# Editing a nanobody against a PE family protein

Target, a PE family protein from Umezawaea: MSIDNADPVAVLRTAVQVASAPLFRLNDQPSRRPSPVVGEAVNRALGAFVATARPVQAQLAALISADPLGPVATAVNHVRLAFGHFGTDEDRLDAACAELDAARKALDGQEAEDLPNLHPPIRG

Starting nanobody, numbered sequentially along the chain: QVQLQESGGGLVQAGGSLRLSCAASGSILSSLYHGWYRQAPGKQREFVAISLLGQLYYAGSVKGRFTISRDNAKNTVYLQMNSLEPEDTAVYYCNVYSGGRFYWGQGTQVTVSA

Structure prediction before any mutation:
């Protein structure tokens, strides 16, 4: 029962990585991609995220409730943004990649204030 | 395999309420993703409400007025819409992730008159 011993944050990090890696590879290709390929890839990436994170859903929910401005809550909200975007397939792929990268950074502890001109920092 | 059917749309006066239903023909008991989207005339489809891993997210324009929920016994997802405004007029679509796939309904029209 290896999943019962898993750190829920580590599982979330893996879920983000499993979802993002194929999309990053697709986005790095220099040639134009057919529209159905991008749409299918984005939908499959959400499915991979959900399937990977499902065993720790309750633990993630508790972490978010305990710290709604923390890294877990921030990362899951970025995942929601990654898959809630509509537009051209190019816009969807770009948005998914940007938001999944932000989710990864939130879990790795990279501070947002080190990114110039994104937002004025609000620190308490 | 899942088929989705939205219902509960119609014509309602501003300030009124409607409850949309999205009935699934197959089991959605363990779905960790479901949502409602809408498309107004001449606009692109936009997010309204999403449940992801049990966390609820709402578009800013509907927060506080709309509530997403699910009844697993009935295999149905709901959108409760209160304090409706003419700007809420749109075709409303549900979607569900189930069995490794995403499914969409055919949509239900909501029209809010002044």
């Amino acid at each position: 029962m290896s999943i019962d011993n898993a750190d829920p944050v580590a599982v979330l990090r893996t879920a983000v990585q499993v979802a993002s890696a194929p999309l990053f590879r697709l986005n790095d290709q220099p040639s134009r991609r057919p529209s159905p390929v991008v749409g299918e890839a984005v939908n499959r990436a959400l499915g991979a995220f959900v399937a990977t994170a499902r065993p720790v859903q309750a633990q993630l929910a508790a972490l978010i409730s305990a710290d709604p401005l923390g890294p877990v809550a921030t990362a899951v909200n970025h995942v929601r943004l990654a898959f809630g975007h509509f537009g051209t397939d190019e816009d969807r792929l770009d948005a998914a990649c940007a938001e999944l990268d932000a989710a990864r950074k939130a879990l790795d502890g990279q501070e947002a204030e080190d990114l110039p001109n994104l937002h004025p920092p609000i620190r308490g | 395999q899942v088929q989705l059917q939205e219902s509960g749309g119609g014509l309602v006066q501003a300030g009124g309420s409607l409850r949309l239903s999205c009935a699934a023909s197959g089991s959605i008991l363990s779905s960790l993703y479901h949502g409602w989207y809408r498309q107004a005339p001449g606009k692109q489809r936009e997010f309204v409400a999403i449940s992801l891993l049990g966390q609820l997210y709402y578009a800013g324009s509907v927060k506080g007025r709309f509530t997403i929920s699910r009844d697993n016994a009935k295999n149905t997802v709901y959108l409760q819409m209160n304090s409706l405004e003419p700007e809420d007029t749109a075709v409303y679509y549900c979607n569900v992730y189930s069995g490794g796939r995403f499914y969409w309904g055919q949509g239900t029209q909501v029209t809010v008159s002044a």

All structures and binding effects here are computed predictions, not measurements.

## 1. p.Tyr57Arg

Binder Tyr57, in CDR2, rests against target Asn77 and Arg80. Predicted binding after p.Tyr57Arg is sharply reduced. The mutant cannot be placed reliably on the target, so repulsion between the new arginine and target Arg80 is only a plausible explanation.

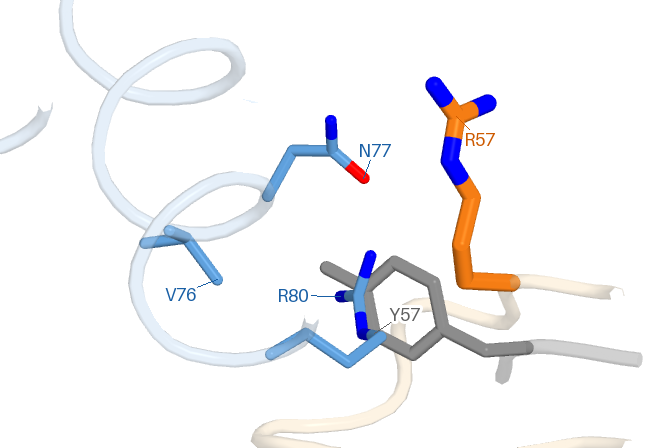
Binder p.Tyr57Arg, old side chain gray and new orange, with target Val76, Asn77 and Arg80 in blue. These views use one predicted model apiece and draw its polar contacts as dashes; only those that persist from model to model count as bonds in the text.

## 2. p.Leu53Glu

Binder Leu53, in CDR2, touches target Phe49, Ala53 and Gln57. Under p.Leu53Glu, computed affinity moves steeply downward. No dependable binding arrangement emerges, probably because this largely nonpolar patch cannot compensate for burying a charge.

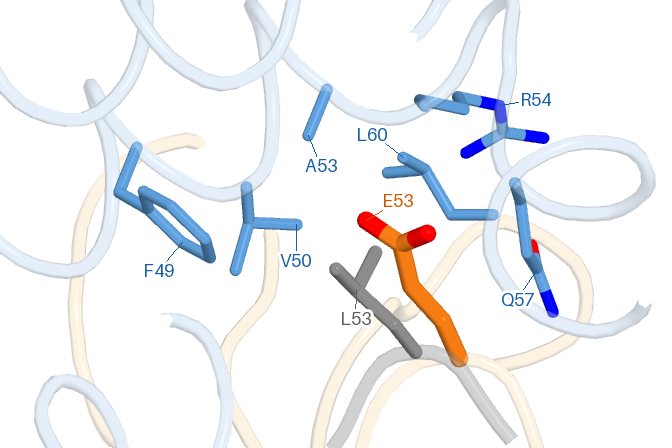
Binder p.Leu53Glu overlaid on the parent's pose, with target Phe49, Ala53 and Gln57.

## 3. p.Gln55Ile

Binder Gln55, in CDR2, lies against target Ile64. When p.Gln55Ile is modeled, the complex is greatly stabilized, and this mutant becomes the parent sequence. Ile55 keeps that contact, while binder Tyr33 gains a hydrogen bond to the backbone of target Phe83. A hydrocarbon side chain likely suits target Ile64 better than a polar amide does.

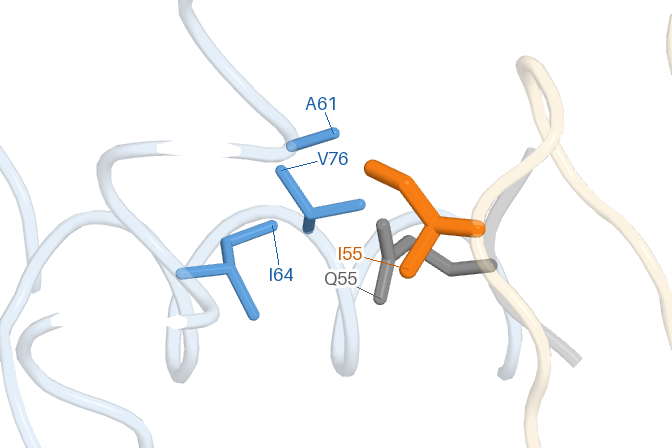
Binder p.Gln55Ile with target Ala61, Ile64 and Val76.

## 4. p.Leu32Met and p.Tyr57Val

Binder Leu32, in CDR1, touches target Val50 and Arg54, while binder Tyr57 meets target Asn77 and Arg80. The pair's predicted effect is to weaken binding severely. Met32 trades target Arg54 for Gln57, Val57 retains only Arg80, and binder Tyr37 loses target Phe86. Valine may be too short, but the two edits' effects cannot be separated.

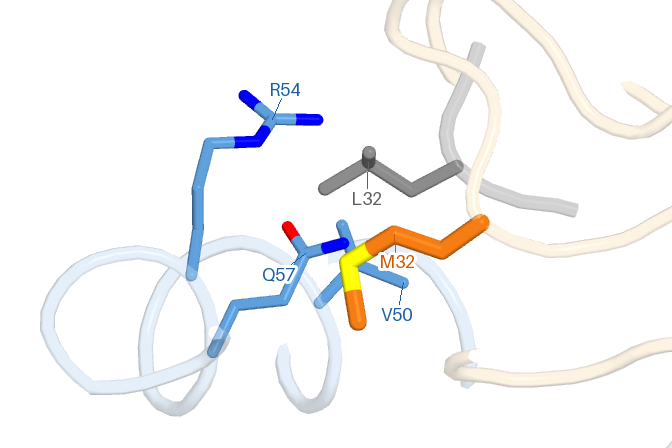
Binder p.Leu32Met with target Val50, Arg54 and Gln57.

## 5. p.Tyr57Met

Binder Tyr57, against target Asn77 and Arg80, now changes alone. Modeled binding strength seems lower than for the parent sequence. Met57 keeps both partners, but binder Tyr33 shifts its hydrogen bonding from the target backbone at Phe83 to Arg80 and Gly84. A flexible chain may only partly replace a flat ring.

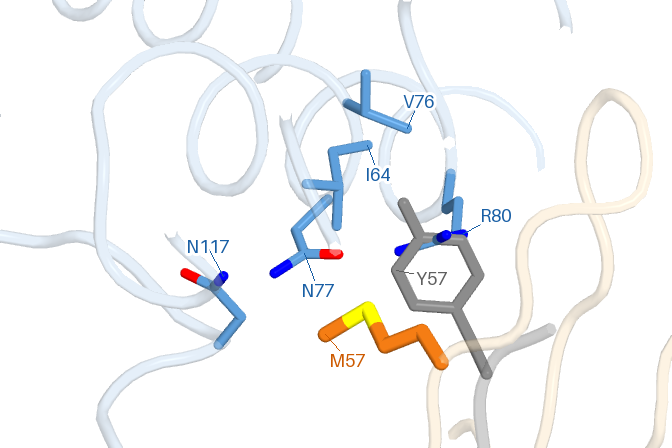
Binder p.Tyr57Met with target Val76, Asn77 and Arg80.

## 6. p.His34Tyr and p.Ser98Glu

Neither binder His34, in CDR1, nor Ser98, in CDR3, consistently touches the target. For this pair, the model expects binding to rise, and both edits enter the parent sequence. The new residues make no lasting target contact either, and the backbone of binder Leu53 loses a hydrogen bond to target Gln57. The contacts do not explain the gain, and neither edit can be credited alone.

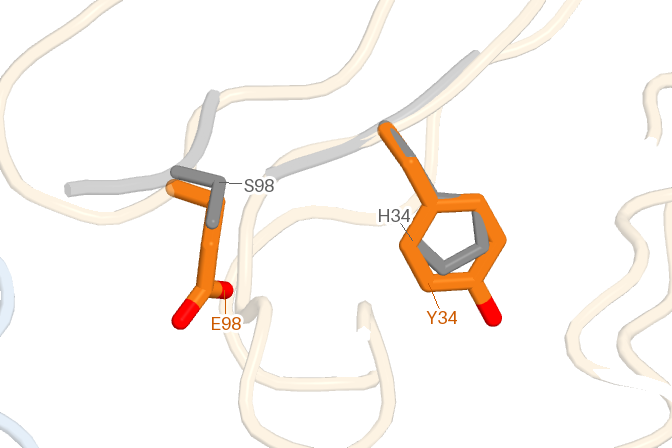
Binder p.His34Tyr and p.Ser98Glu, with no target residue near enough to draw.

## 7. p.Ser30Gly and p.Ile55Gly

Binder Ser30, in CDR1, grazes target Arg54, and binder Ile55 sits against target Ala61 and Ile64. Predicted binding after both edits is greatly reduced. Gly30 still grazes Arg54, while Gly55 only skims target Ile64 and Arg80. Lost nonpolar packing is a plausible cause, though either glycine could also loosen its loop.

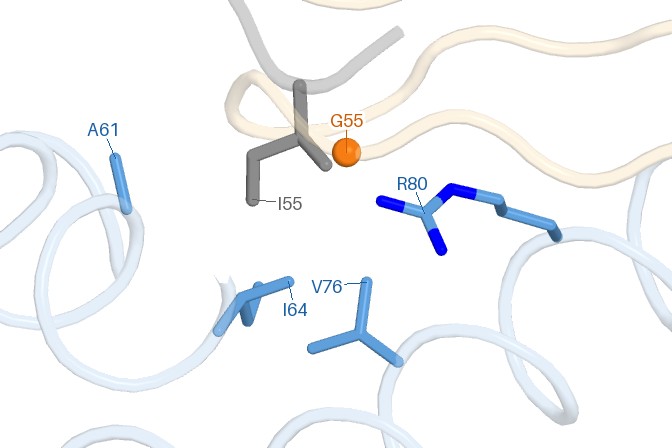
Binder p.Ile55Gly with target Ala61, Ile64, Val76 and Arg80.

## 8. p.Ile55Gln

Binder Ile55, touching target Ala61 and Ile64, reverts to glutamine. Under this edit, computed affinity moves far downward. Gln55 still reaches both residues, which suggests that filling the space is not enough and that this patch favors a nonpolar partner.

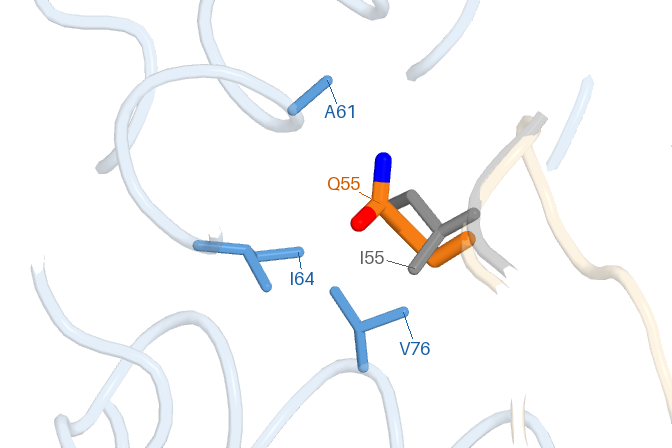
Binder p.Ile55Gln with target Ala61, Ile64 and Val76.

## 9. p.Tyr57Arg

In the current parent sequence, binder Tyr57 spans target Val76, Asn77 and Arg80. When arginine is modeled in this background, the complex is strongly destabilized. Arg57 hydrogen-bonds to Asn77 and touches Arg80 but loses Val76, and binder Tyr33 loses its bond to target Phe83. Neighboring positive charges and poorer packing probably outweigh the new bond.

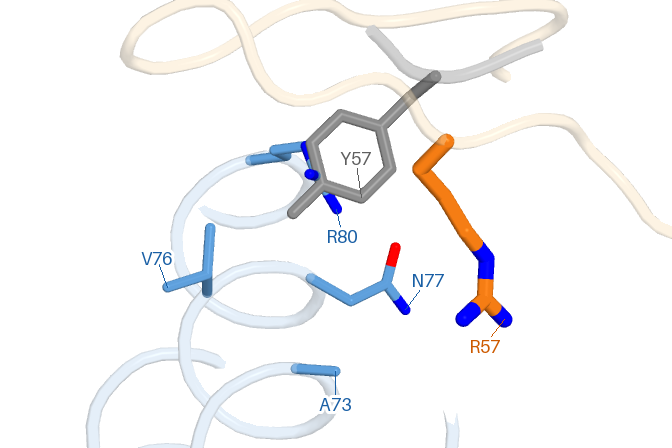
Binder p.Tyr57Arg with target Ala73, Val76, Asn77 and Arg80.

## 10. p.Tyr57His

Histidine puts a smaller ring where binder Tyr57 meets target Val76, Asn77 and Arg80. What this does to predicted binding is weaken it. His57 keeps Asn77 and Arg80 but misses Val76, so it may cover too little of the target helix.

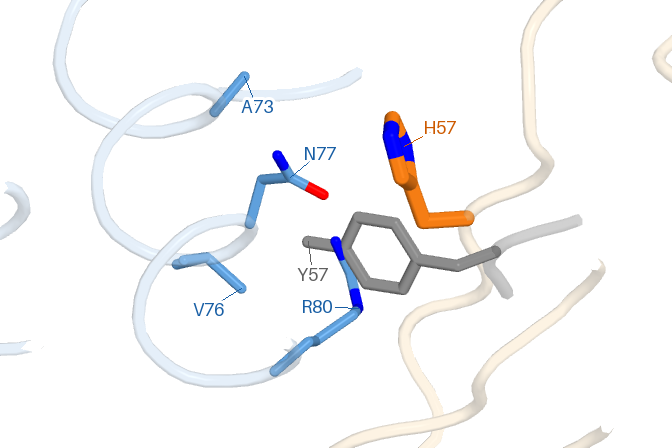
Binder p.Tyr57His with target Ala73, Val76, Asn77 and Arg80.

## 11. p.Leu32Glu

Binder Leu32 leans on target Val50 and Arg54. Computed binding strength for p.Leu32Glu seems about level with the parent sequence, and the edit is not kept. Glu32 only brushes Val50 and forms no salt bridge with Arg54. The leucine's contacts apparently contribute little.

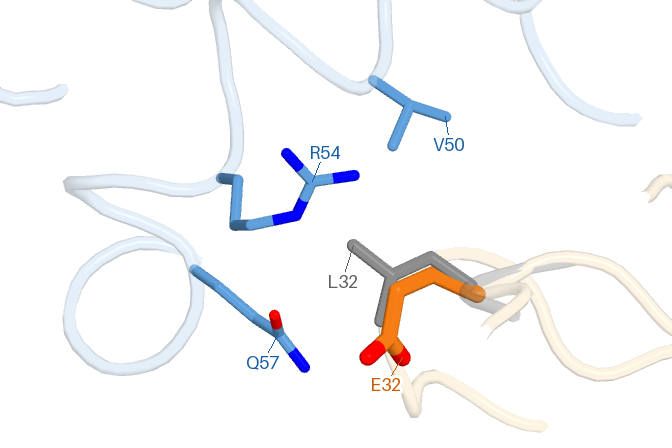
Binder p.Leu32Glu with target Val50, Arg54 and Gln57.

## 12. p.Gly100Phe

Binder Gly100, in CDR3, hardly reaches target Asn43. For p.Gly100Phe, the model expects binding to rise, and the mutant becomes the parent sequence. Phe100 lies against target Arg44 and Gly47. Lacking a side chain, Gly47 likely leaves room for the ring to settle close to the helix.

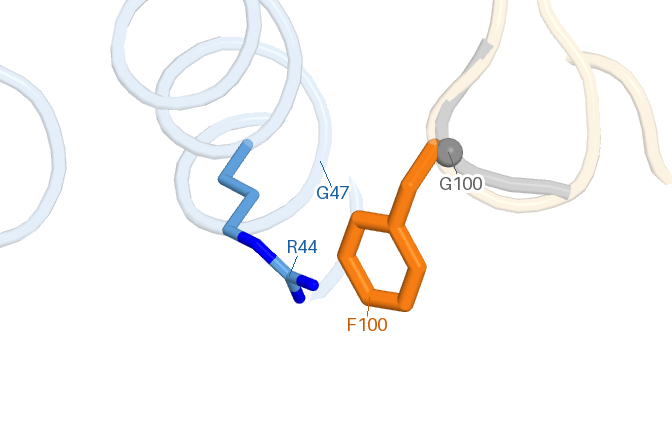
Binder p.Gly100Phe with target Arg44 and Gly47.

## 13. p.Phe102Asn

Binder Phe102, in CDR3, covers target Asn43 and Leu46. When p.Phe102Asn is modeled, the complex is destabilized. Asn102 makes only glancing contact with target Asn43 and Arg92, while binder Tyr33 and Tyr97 lose hydrogen bonds to target Phe83 and Asn43, respectively. Uncovering Leu46 probably costs hydrophobic burial and unsettles nearby contacts.

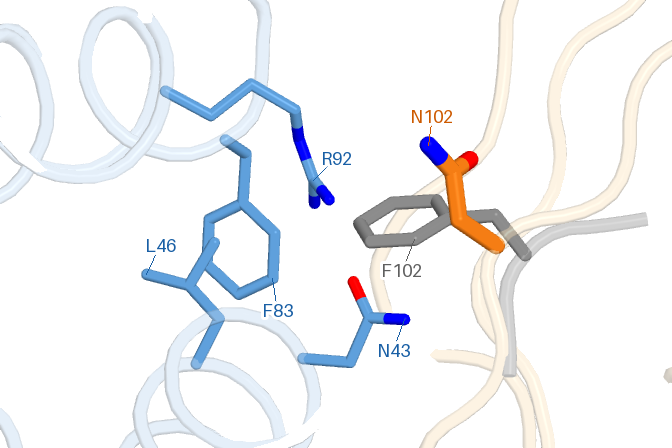
Binder p.Phe102Asn with target Asn43, Leu46, Phe83 and Arg92.

## 14. p.Phe100Pro and p.Phe102Leu

Binder Phe100 touches target Arg44 and Gly47, and binder Phe102 touches target Asn43 and Leu46. Together, the edits are predicted to weaken binding greatly. Pro100 has no persistent target contact, and Leu102 keeps only Leu46. Lost aromatic surface may be responsible, and proline could also constrain the loop, but each edit's share is unknown.

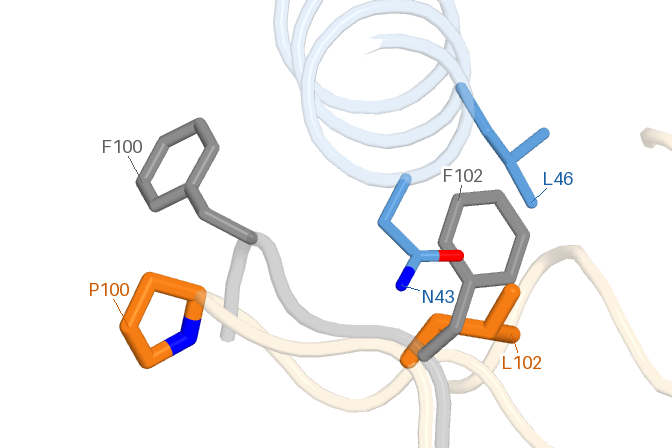
Binder p.Phe100Pro and p.Phe102Leu, the old binder overlaid on the new pose, with target Asn43 and Leu46.

## 15. p.Tyr57Ser

Binder Tyr57 lies along target Val76, Asn77 and Arg80, and now also hydrogen-bonds to the Asn77 backbone. Modeled binding strength with serine seems far lower than for the parent sequence. Ser57 touches only Arg80. A hydroxyl apparently achieves little here without the ring's reach and surface.

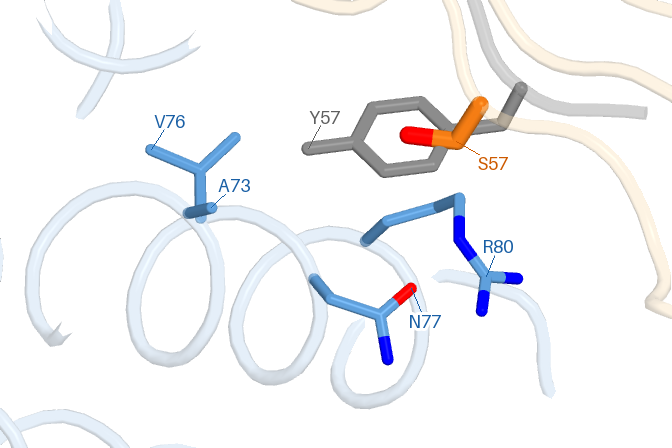
Binder p.Tyr57Ser with target Ala73, Val76, Asn77 and Arg80.

## 16. p.Leu52Phe and p.Tyr97Ser

Binder Leu52, in CDR2, meets target Val79 and Arg80. Binder Tyr97, in CDR3, covers target Asn43, Leu46 and Gly47, hydrogen-bonding to the backbone at Asn43 and Gly47. For this pair, the model expects binding to fall sharply. Phe52 adds target Leu46, Phe49 and Val76, but Ser97 merely grazes Leu46, and binder Tyr33 loses its Leu46 contact and Phe83 bond. Removal of the tyrosine, crowding by the phenylalanine, or both could be responsible.

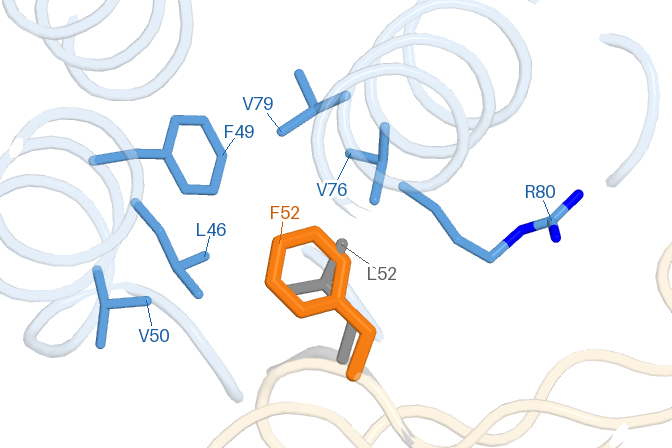
Binder p.Leu52Phe with target Leu46, Phe49, Val76, Val79 and Arg80.

## What the predictions favor

The best design is mutant 12, which carries p.His34Tyr, p.Gln55Ile, p.Ser98Glu and p.Gly100Phe. Its interface is modeled with confidence, and it is predicted to bind far better than the starting nanobody.

Final sequence: QVQLQESGGGLVQAGGSLRLSCAASGSILSSLYYGWYRQAPGKQREFVAISLLGILYYAGSVKGRFTISRDNAKNTVYLQMNSLEPEDTAVYYCNVYEGFRFYWGQGTQVTVSA

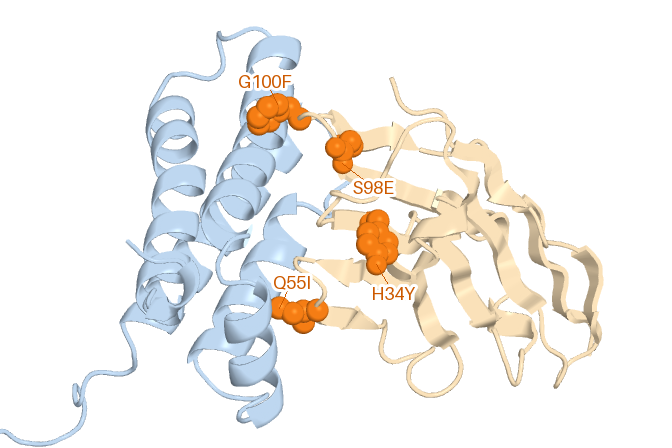
The final complex, target pale blue and binder pale orange, with side chains changed from the start as orange spheres.

In CDR2, the predictions favor nonpolar packing against the target's helices: binder Ile55 on target Ala61 and Ile64, and binder Leu53 on target Phe49 and Ala53. Binder position 57 prefers a large, neutral aromatic along target Val76, Asn77 and Arg80. Tyrosine outperforms every replacement tried, with methionine and histidine costing less than arginine or serine.

In CDR3, they favor aromatics: binder Phe100 over target Arg44 and Gly47, and binder Phe102 over target Asn43 and Leu46. Binder Tyr33 and Tyr97 hydrogen-bond to the target backbone, and framework Tyr37, Arg45 and Trp104 meet target Phe86, though none of these binder residues is tested alone. Binder Tyr34 and Glu98 help when introduced together, for unclear reasons, and position 32 tolerates glutamate.

The predictions argue against negative charge at binder position 53, a polar side chain at 55, positive charge or a small side chain at 57, and a small polar residue in place of the ring at 102.